Mutating a minibinder against a protein-tyrosine-phosphatase

The target was a protein-tyrosine-phosphatase from Pseudomonadota.

Target sequence: MTNHTINAHPHDFLPLNSQGAGLILTPCPGSKGVEPGTALVQLKAAGADAVITLMPDAEMASNAVSNLADLCSRIGLQWFHLPIEDEHAPEEEFAVAWSALRPAVHQLLDTDKRVVIHCKGGSGRTGLMAAQILVERGWSVDEATAVVKGMRPNALSLGVHQDYLARLPACLPGDSDAV

Starting binder sequence: GRLERGIADLRYAIRRLAEYRVNNEAAARYALRIFEAAMKDEGIKASPEFRELYREFKRRYKKFRKKYKKAKKQ

Co-folded model of the target and the binder:
């Protein structure tokens, strides 16, 4: 743990094009020794335009980050709440939220913006969400998995996450119906 | 703007590549593809700073690749 820069919130950047678009994969702001607001400022300085929080409300409360929406607003980061229970596949609450928010997230990426994705540890649910976004953007499940695991080696280790991703190509999210 | 962001991203990629190990190979290979594509943009390609950083990234990637291949033989 001592090889990270002191006072820097760790993150990994996955570029999606040569124009600046990308995903930033990171643990929960506040969880690595940098105060949550400071961690978000650092992520914005790394080019973030938006934040996806994958922790359900109770988990956010347990980790003292129930104020993430307010912090993001004050810093000028758009905030998306897409709860996934730890060690579960995405369920109904996620499906409802993603159905509503998916067009906005992909539009950010289409306009060369950067989207932070975090859960508590920044690997499991974070890697799953990153892989889902990649698959929705035309990547094969195999390539999305390989690249996400190459960034976060512990990502996509759960069978329920792998099974969920495998189902995505058979059931496209409804973006084609949004026209 | 775009060139300045590309330079910063490439500096980041060079720093991360120095920390990568065998289990990061797919991320490293993908990063090379992204910056190789960036070099096809005439505005980015015209930048001496971007070109020098890209050559440095490729040099480091080749070294990483040799370590990866050696480790994979096990």
């Amino acid at each position: 743990m001592t090889n990270h820069t002191i006072n820097a919130h760790p993150h990994d950047f996955l570029p999606l094009n040569s124009q600046g678009a990308g995903l930033i994969l990171t643990p929960c702001p506040g969880s690595k020794g940098v105060e949550p607001g400071t961690a978000l400022v650092q992520l914005k300085a790394a080019g973030a335009d938006a934040v996806i929080t994958l922790m359900p409300d109770a988990e956010m409360a347990s980790n003292a980050v129930s104020n993430l929406a307010d912090l993001c607003s004050r810093i000028g980061l758009q905030w998306f709440h897409l709860p996934i229970e730890d060690e579960h596949a995405p369920e109904e609450e996620f499906a409802v939220a993603w159905s509503a928010l998916r067009p906005a997230v992909h539009q950010l990426l289409d306009t060369d913006k950067r989207v932070v994705i975090h859960c508590k540890g920044g690997s499991g649910r974070t890697g799953l969400m990153a892989a889902q976004i990649l698959v929705e953007r035309g990547w094969s499940v195999d390539e999305a998995t390989a690249v996400v695991k190459g960034m976060r080696p512990n990502a996509l280790s759960l069978g329920v996450h792998q099974d969920y991703l495998a189902r995505l190509p058979a059931c496209l999210p409804g973006d084609s119906d949004a026209v | 703007g775009r060139l300045e962001r590309g330079i910063a991203d490439l500096r980041y990629a060079i720093r991360r590549l120095a920390e990568y190990r065998v289990n990061n190979e797919a991320a490293a290979r993908y990063a090379l593809r992204i910056f190789e594509a960036a070099m096809k943009d005439e505005g980015i390609k015209a930048s001496p700073e971007f070109r020098e950083l890209y050559r440095e990234f490729k040099r480091r990637y080749k070294k990483f690749r040799k370590k990866y291949k050696k480790a994979k033989k096990q």

All structures and outcomes described here were predicted by computation, not measured in an experiment.

1. Predicted binding after Gly6Ala + Arg16Lys was stronger. Both positions lay in the binder's first helix. Lys16 kept the salt bridge that arginine had made with target Asp12, while Ala6 grazed target Ser18, where glycine had made no lasting contact. Alanine generally stabilizes a helix better than glycine, which may have helped, but neither mutation was tested alone. This mutant became the baseline, the design on which further mutations were made.

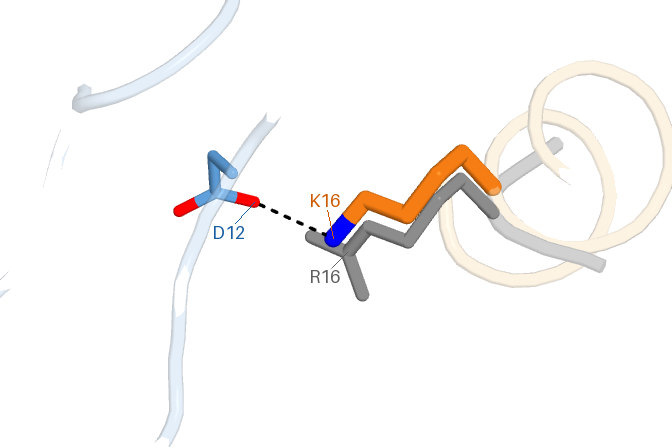
Arg16Lys beside target Asp12, with the old side chain in gray, the new one in orange and the target in blue. These views use one predicted model apiece and draw its polar contacts as dashes; the text counts only contacts that most of the models share.

2. Asp9Val + Tyr12Leu was predicted to leave the binder holding the target far less tightly. In the first helix, Asp9 had formed a salt bridge with target Arg114, Tyr12 had hydrogen-bonded to the backbone of target Phe13, and both had rested against that phenylalanine. Valine and leucine cannot make those polar bonds, a plausible cause of the loss, although the mutant could not be placed reliably on the target. The baseline stood.

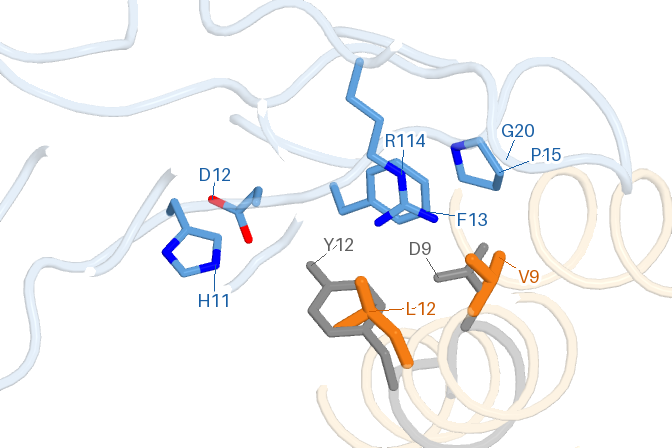
Asp9Val + Tyr12Leu laid onto the baseline pose, near target Asp12, Phe13, Pro15 and Arg114.

3. Introduced into this binder, Asn24Gln + Ala26Tyr was a large setback for predicted binding. Gln24, in the loop before the second helix, kept asparagine's hydrogen bond to the backbone of target Gly150. Tyr26, in that helix, lay against target Ala146 and Val147 as alanine had. However, binder Asn23 lost contact with target Pro153, and binder Arg33 lost its salt bridge to target Glu143. The added bulk may have disturbed the surrounding fit, and the pair was dropped.

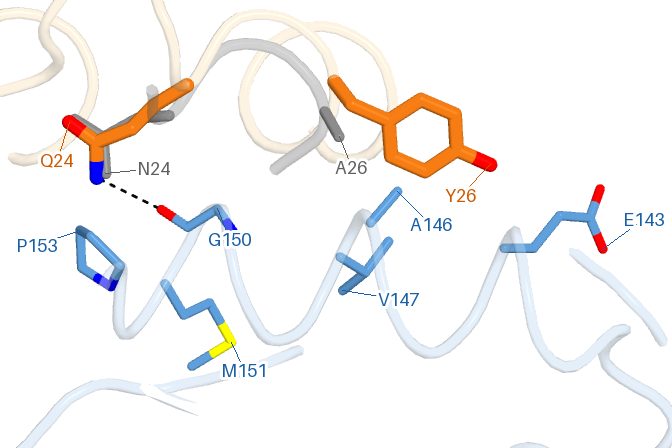
Asn24Gln + Ala26Tyr with target Glu143, Ala146, Val147, Gly150 and Pro153.

4. The Tyr20Ser + Asn23Tyr mutant looked like a long step backward in the predictions. Position 20 of the binder's loop made no persistent contact as either residue. Asn23 had leaned on target Pro153, whereas Tyr23 only brushed target Gly150. The hydrogen bond from binder Asn24 moved from the backbone of target Gly150 to that of Ala146, suggesting that the loop had settled differently. Neither mutation was kept.

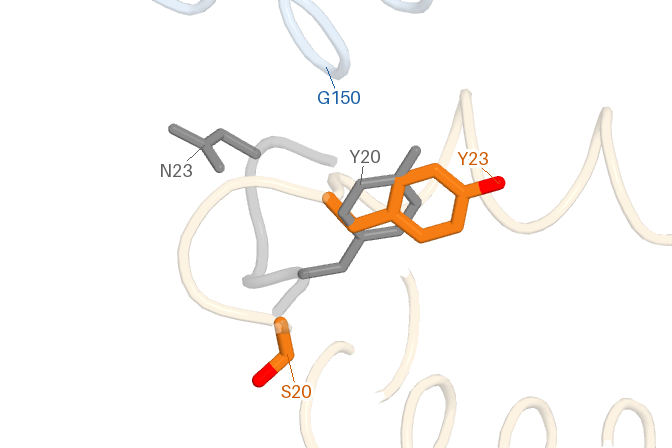
Tyr20Ser + Asn23Tyr near target Gly150, with the baseline binder laid onto the mutant's pose.

5. Computed binding after Asp9Phe + Tyr12Ile was much weaker. Binder Phe9 lay against target Phe13, Gln19 and Gly20 but could not replace the salt bridge to target Arg114. Binder Ile12 lost both tyrosine's packing and its hydrogen bond at target Phe13. Binder Tyr30 also lost its bond to the backbone of target Pro15. New nonpolar contact apparently did not make up for these polar interactions, and the baseline was retained.

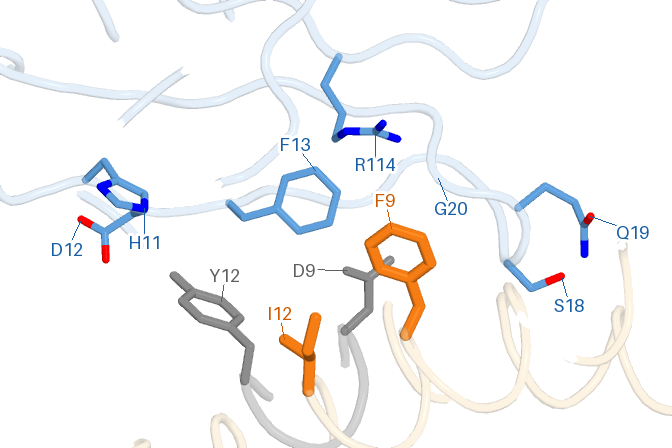
Asp9Phe + Tyr12Ile with target Phe13, Gln19, Gly20 and Arg114.

6. Asn23Ser + Asn24Met was expected to leave the binder far more loosely bound. In the binder's loop, Asn23 had touched target Pro153, and Asn24 had hydrogen-bonded to the backbone of target Gly150. Methionine has no side-chain amide for that bond, so the loop may have lost an anchor. No dependable pose emerged, however, and the two mutations could not be judged separately. Both were discarded.

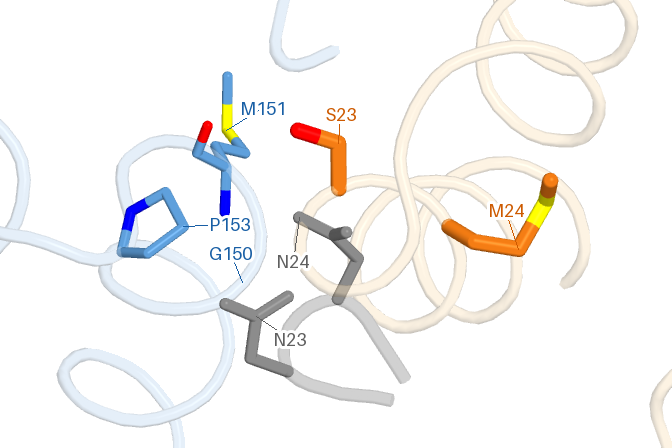
Asn23Ser + Asn24Met laid onto the baseline pose, near target Gly150, Met151 and Pro153.

7. Introduced alone, Asn23Tyr was a setback for modelled binding. The binder's loop again traded its contact with target Pro153 for a glancing one with target Gly150, so the large ring seemed to find little to rest on. The loss was smaller than in mutant 4, suggesting that Tyr20Ser had added to the damage there despite having no steady target contact. The baseline kept Asn23.

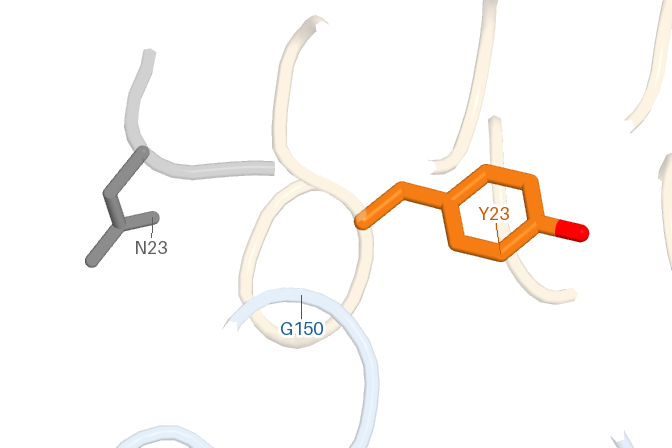
Asn23Tyr near target Gly150, with the baseline binder laid onto the mutant's pose.

8. The Tyr30Lys mutant looked like a major step backward for predicted affinity. From the binder's second helix, Tyr30 had nestled against target Leu14, Trp139 and Val147 and hydrogen-bonded to the backbone of target Pro15. Lysine retained only the contact with Trp139. A flexible, charged side chain was probably a poor match for this largely hydrophobic site, and the mutation was rejected.

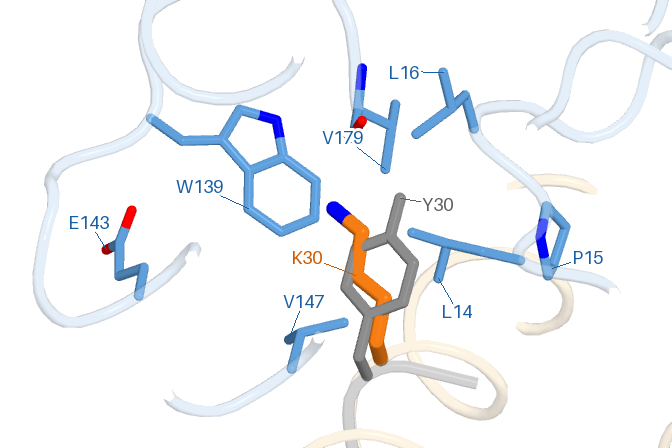
Tyr30Lys among target Leu14, Pro15, Trp139 and Val147.

9. Modelled binding after Ala27Leu was stronger. In the binder's second helix, alanine had rested on target Gly150, and leucine also reached target Met151. A larger aliphatic group suits methionine's nonpolar side chain. That gain apparently outweighed the contacts lost between binder Asn23 and target Pro153 and between binder Tyr30 and target Val147. Leu27 joined the baseline.

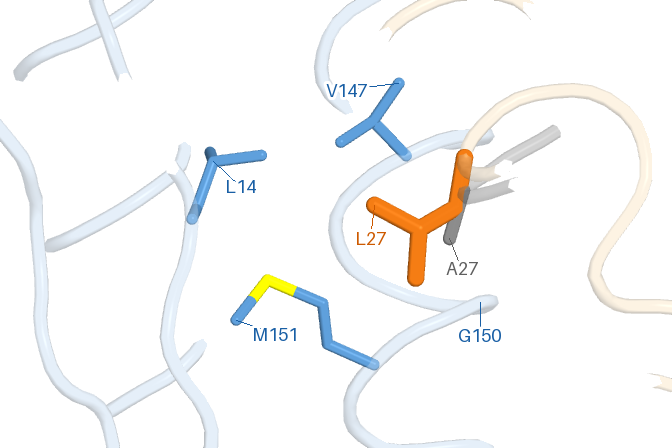
Ala27Leu with target Leu14, Val147, Gly150 and Met151.

10. Arg21Glu + Ile44Leu was predicted to leave the binder gripping the target more tightly. Binder position 21, in the loop, had no stable target contact with either charge. Position 44, in the third helix, only skimmed target Ser18 before and after. The contacts therefore did not explain the gain or show which mutation produced it. Both were carried into the baseline.

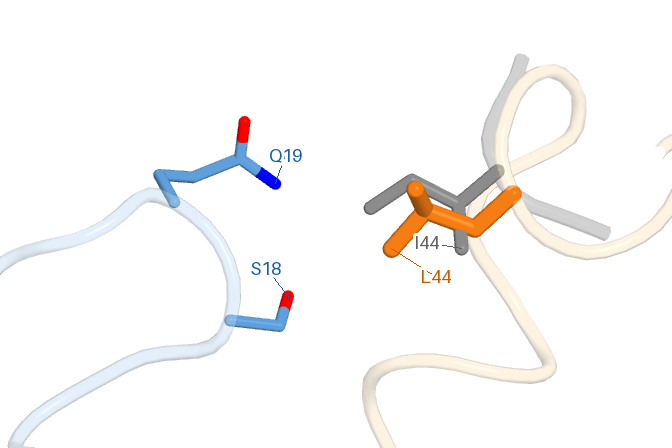
Ile44Leu near target Ser18 and Gln19.

11. Introduced into this baseline, Asp9Tyr was a severe setback for computed binding. Binder Tyr9 lay against target Phe13 and Ser18, but the salt bridge to target Arg114 was gone. So were the hydrogen bonds from the side chain of binder Arg2 to target Gln19 and from binder Tyr30 to the backbone of target Pro15. Unlike mutants 2 and 5, this one isolated position 9, and all three were consistent with a need for a small acidic residue there. Asp9 stayed.

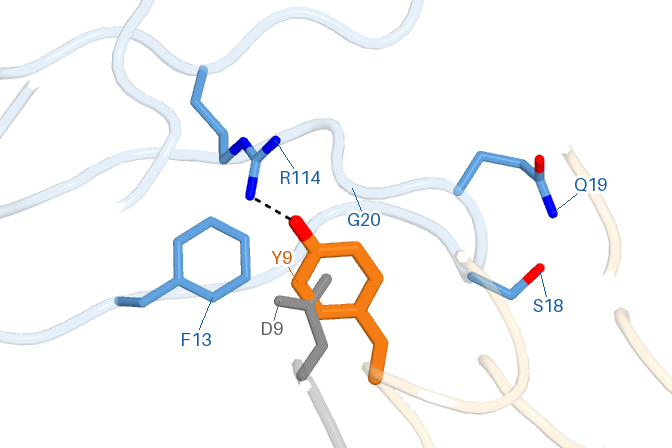
Asp9Tyr with target Phe13, Ser18, Gln19 and Arg114.

12. The Ala38Ser + Asp41Trp mutant looked like a large step backward in the predictions. Ala38, in the binder's second helix, had lightly touched target Ser18, and Asp41, in the following loop, had hydrogen-bonded to target Gln19. Bulky tryptophan may have broken that bond or crowded the site, but the modelled complex was too uncertain to tell, and serine could also have contributed. The baseline was unchanged.

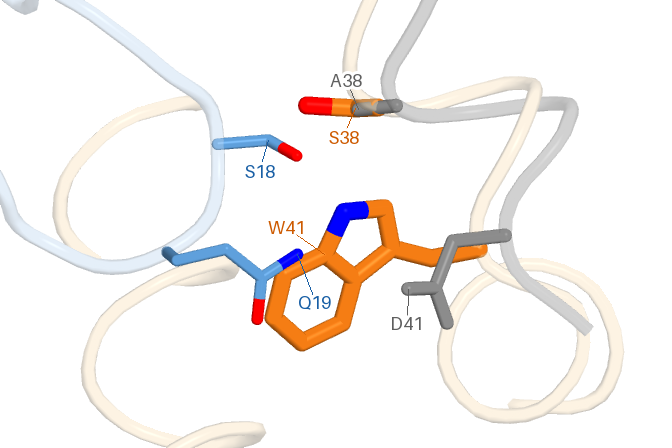
Ala38Ser + Asp41Trp laid onto the baseline pose, near target Ser18 and Gln19.

13. Predicted binding after Tyr12Met + Tyr30Phe was much weaker. Binder Met12 lost tyrosine's hold on target Phe13. Binder Phe30 still sat against target Leu14 and Trp139 and also reached Leu16, but without a hydroxyl it made no bond to the backbone of target Pro15. Each mutation thus removed a hydrogen bond to the target's main chain, a likely cause of the loss, though their shares were unknown. Neither was adopted.

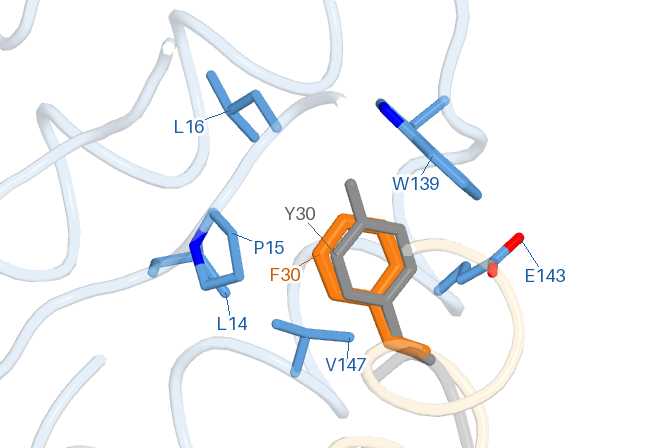
Tyr30Phe among target Leu14, Pro15, Leu16 and Trp139.

14. Lys72Arg was expected to leave the binder attached about as tightly as before. The mutation exchanged one positive side chain for another in the fourth helix, where neither engaged the target. A new contact between binder Ile34 and target Leu16 brought no evident benefit, and the baseline kept lysine.

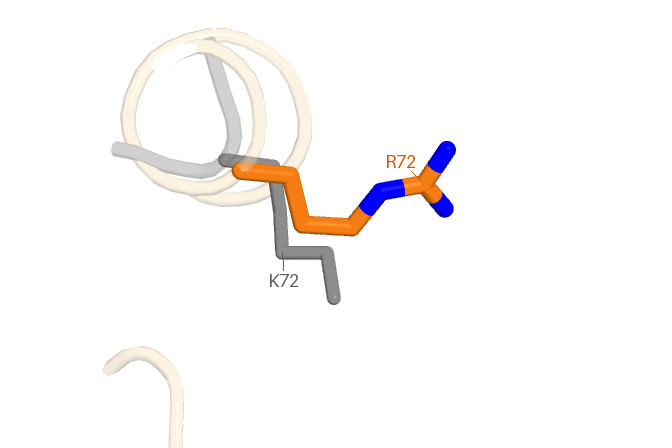
Lys72Arg, with no target residue close enough to be drawn.

15. Introduced at the binder's amino terminus, Gly1Ser was an essentially neutral change for predicted binding. Neither residue made sustained contact with the target, so the added hydroxyl presumably had no partner there. Binder Ile34 again picked up target Leu16. The mutation was not carried forward.

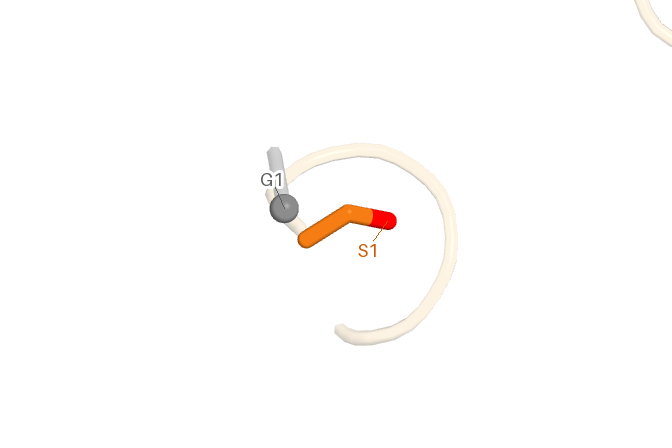
Gly1Ser, with no target residue near enough to appear.

16. The Asn23Tyr mutant, remade on the current baseline, looked like a wash in the predictions. Binder Asn23 by now only grazed target Gly150, and tyrosine settled against both Gly150 and Pro153. In mutant 7 the same mutation had removed a contact with target Pro153, but this baseline had none to lose, which may explain the difference. Asparagine was retained.

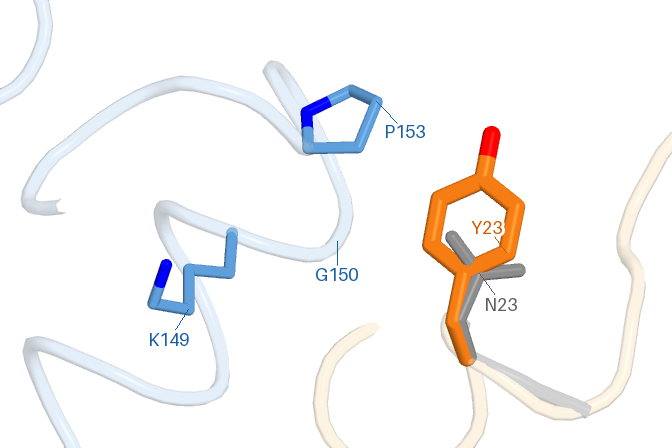
Asn23Tyr with target Lys149, Gly150 and Pro153.

17. Computed binding after Tyr30His + Phe35Tyr was stronger. In the binder's second helix, His30 gave up target Leu14 but kept both the contact with target Trp139 and the hydrogen bond to the backbone of target Pro15, a bond that lysine and phenylalanine had lost. Tyr35 lightly touched target Pro15 and Ser18, where phenylalanine had made no steady contact. Binder Ile34 shifted from target Pro15 to Leu16 and Ser18, and binder Ala26 gained target Val147. The helix may have seated better, though neither mutation could be credited alone. Both were kept.

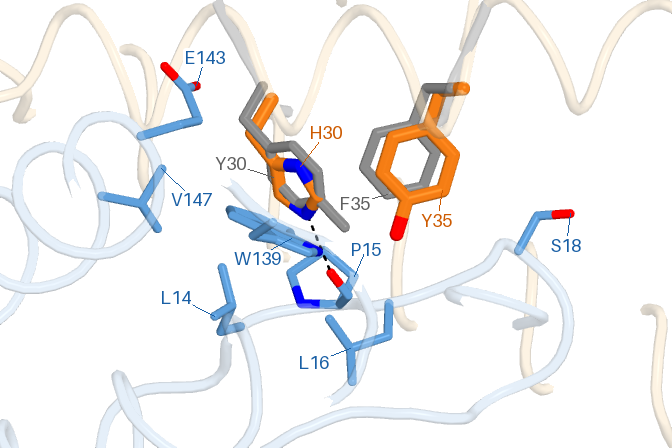
Tyr30His + Phe35Tyr with target Leu14, Pro15, Leu16, Ser18 and Trp139.

The best design was mutant 17, which carried Gly6Ala + Arg16Lys + Arg21Glu + Ala27Leu + Tyr30His + Phe35Tyr + Ile44Leu. It was predicted to bind far better than the starting design, and its interface was modelled with confidence.

Final binder sequence: GRLERAIADLRYAIRKLAEYEVNNEALARHALRIYEAAMKDEGLKASPEFRELYREFKRRYKKFRKKYKKAKKQ

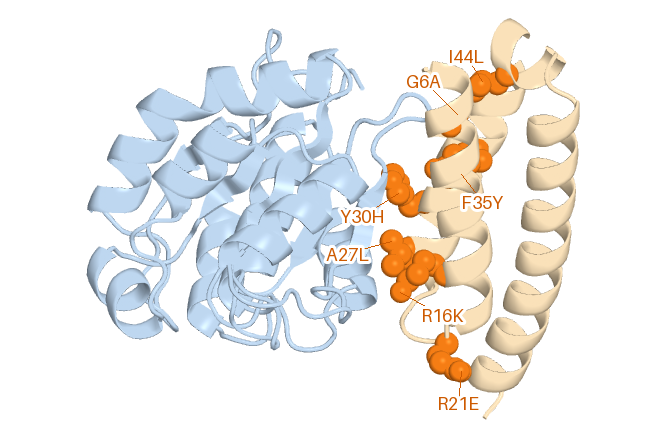
The whole final complex, with the target in pale blue, the binder in pale orange and the side chains that differ from the start as orange spheres.

For this target, the predictions favored an interface carried by the binder's first two helices and the loop between them. In the first helix they favored a small acidic residue at position 9, paired with target Arg114, and a tyrosine at position 12 that could both lie against target Phe13 and bond to its backbone. The case for Asp9 was firmer, because Tyr12 was never mutated alone. A positive residue at binder position 16 paired with target Asp12, and binder Arg2 hydrogen-bonded to target Gln19.

In the loop and second helix, the favored design had asparagine at position 24 bonded to the backbone of target Gly150, a small residue at 26 against target Ala146 and Val147, and a larger aliphatic one at 27 reaching target Met151. Binder position 30 appeared to need a ring that could rest on target Trp139 while donating a hydrogen bond to the backbone of target Pro15, as tyrosine and histidine did. Alongside it, binder Arg29 paired with target Glu143, and binder Ile34 covered target Leu16, Asn17 and Ser18.

The predictions argued against trading the polar anchors for hydrophobic packing, placing lysine at binder position 30, enlarging positions 24 and 26 together, or combining serine at 38 with tryptophan at 41. They favored modest additions of packing that left the salt bridge to target Arg114 and the hydrogen bonds to the target's backbone intact.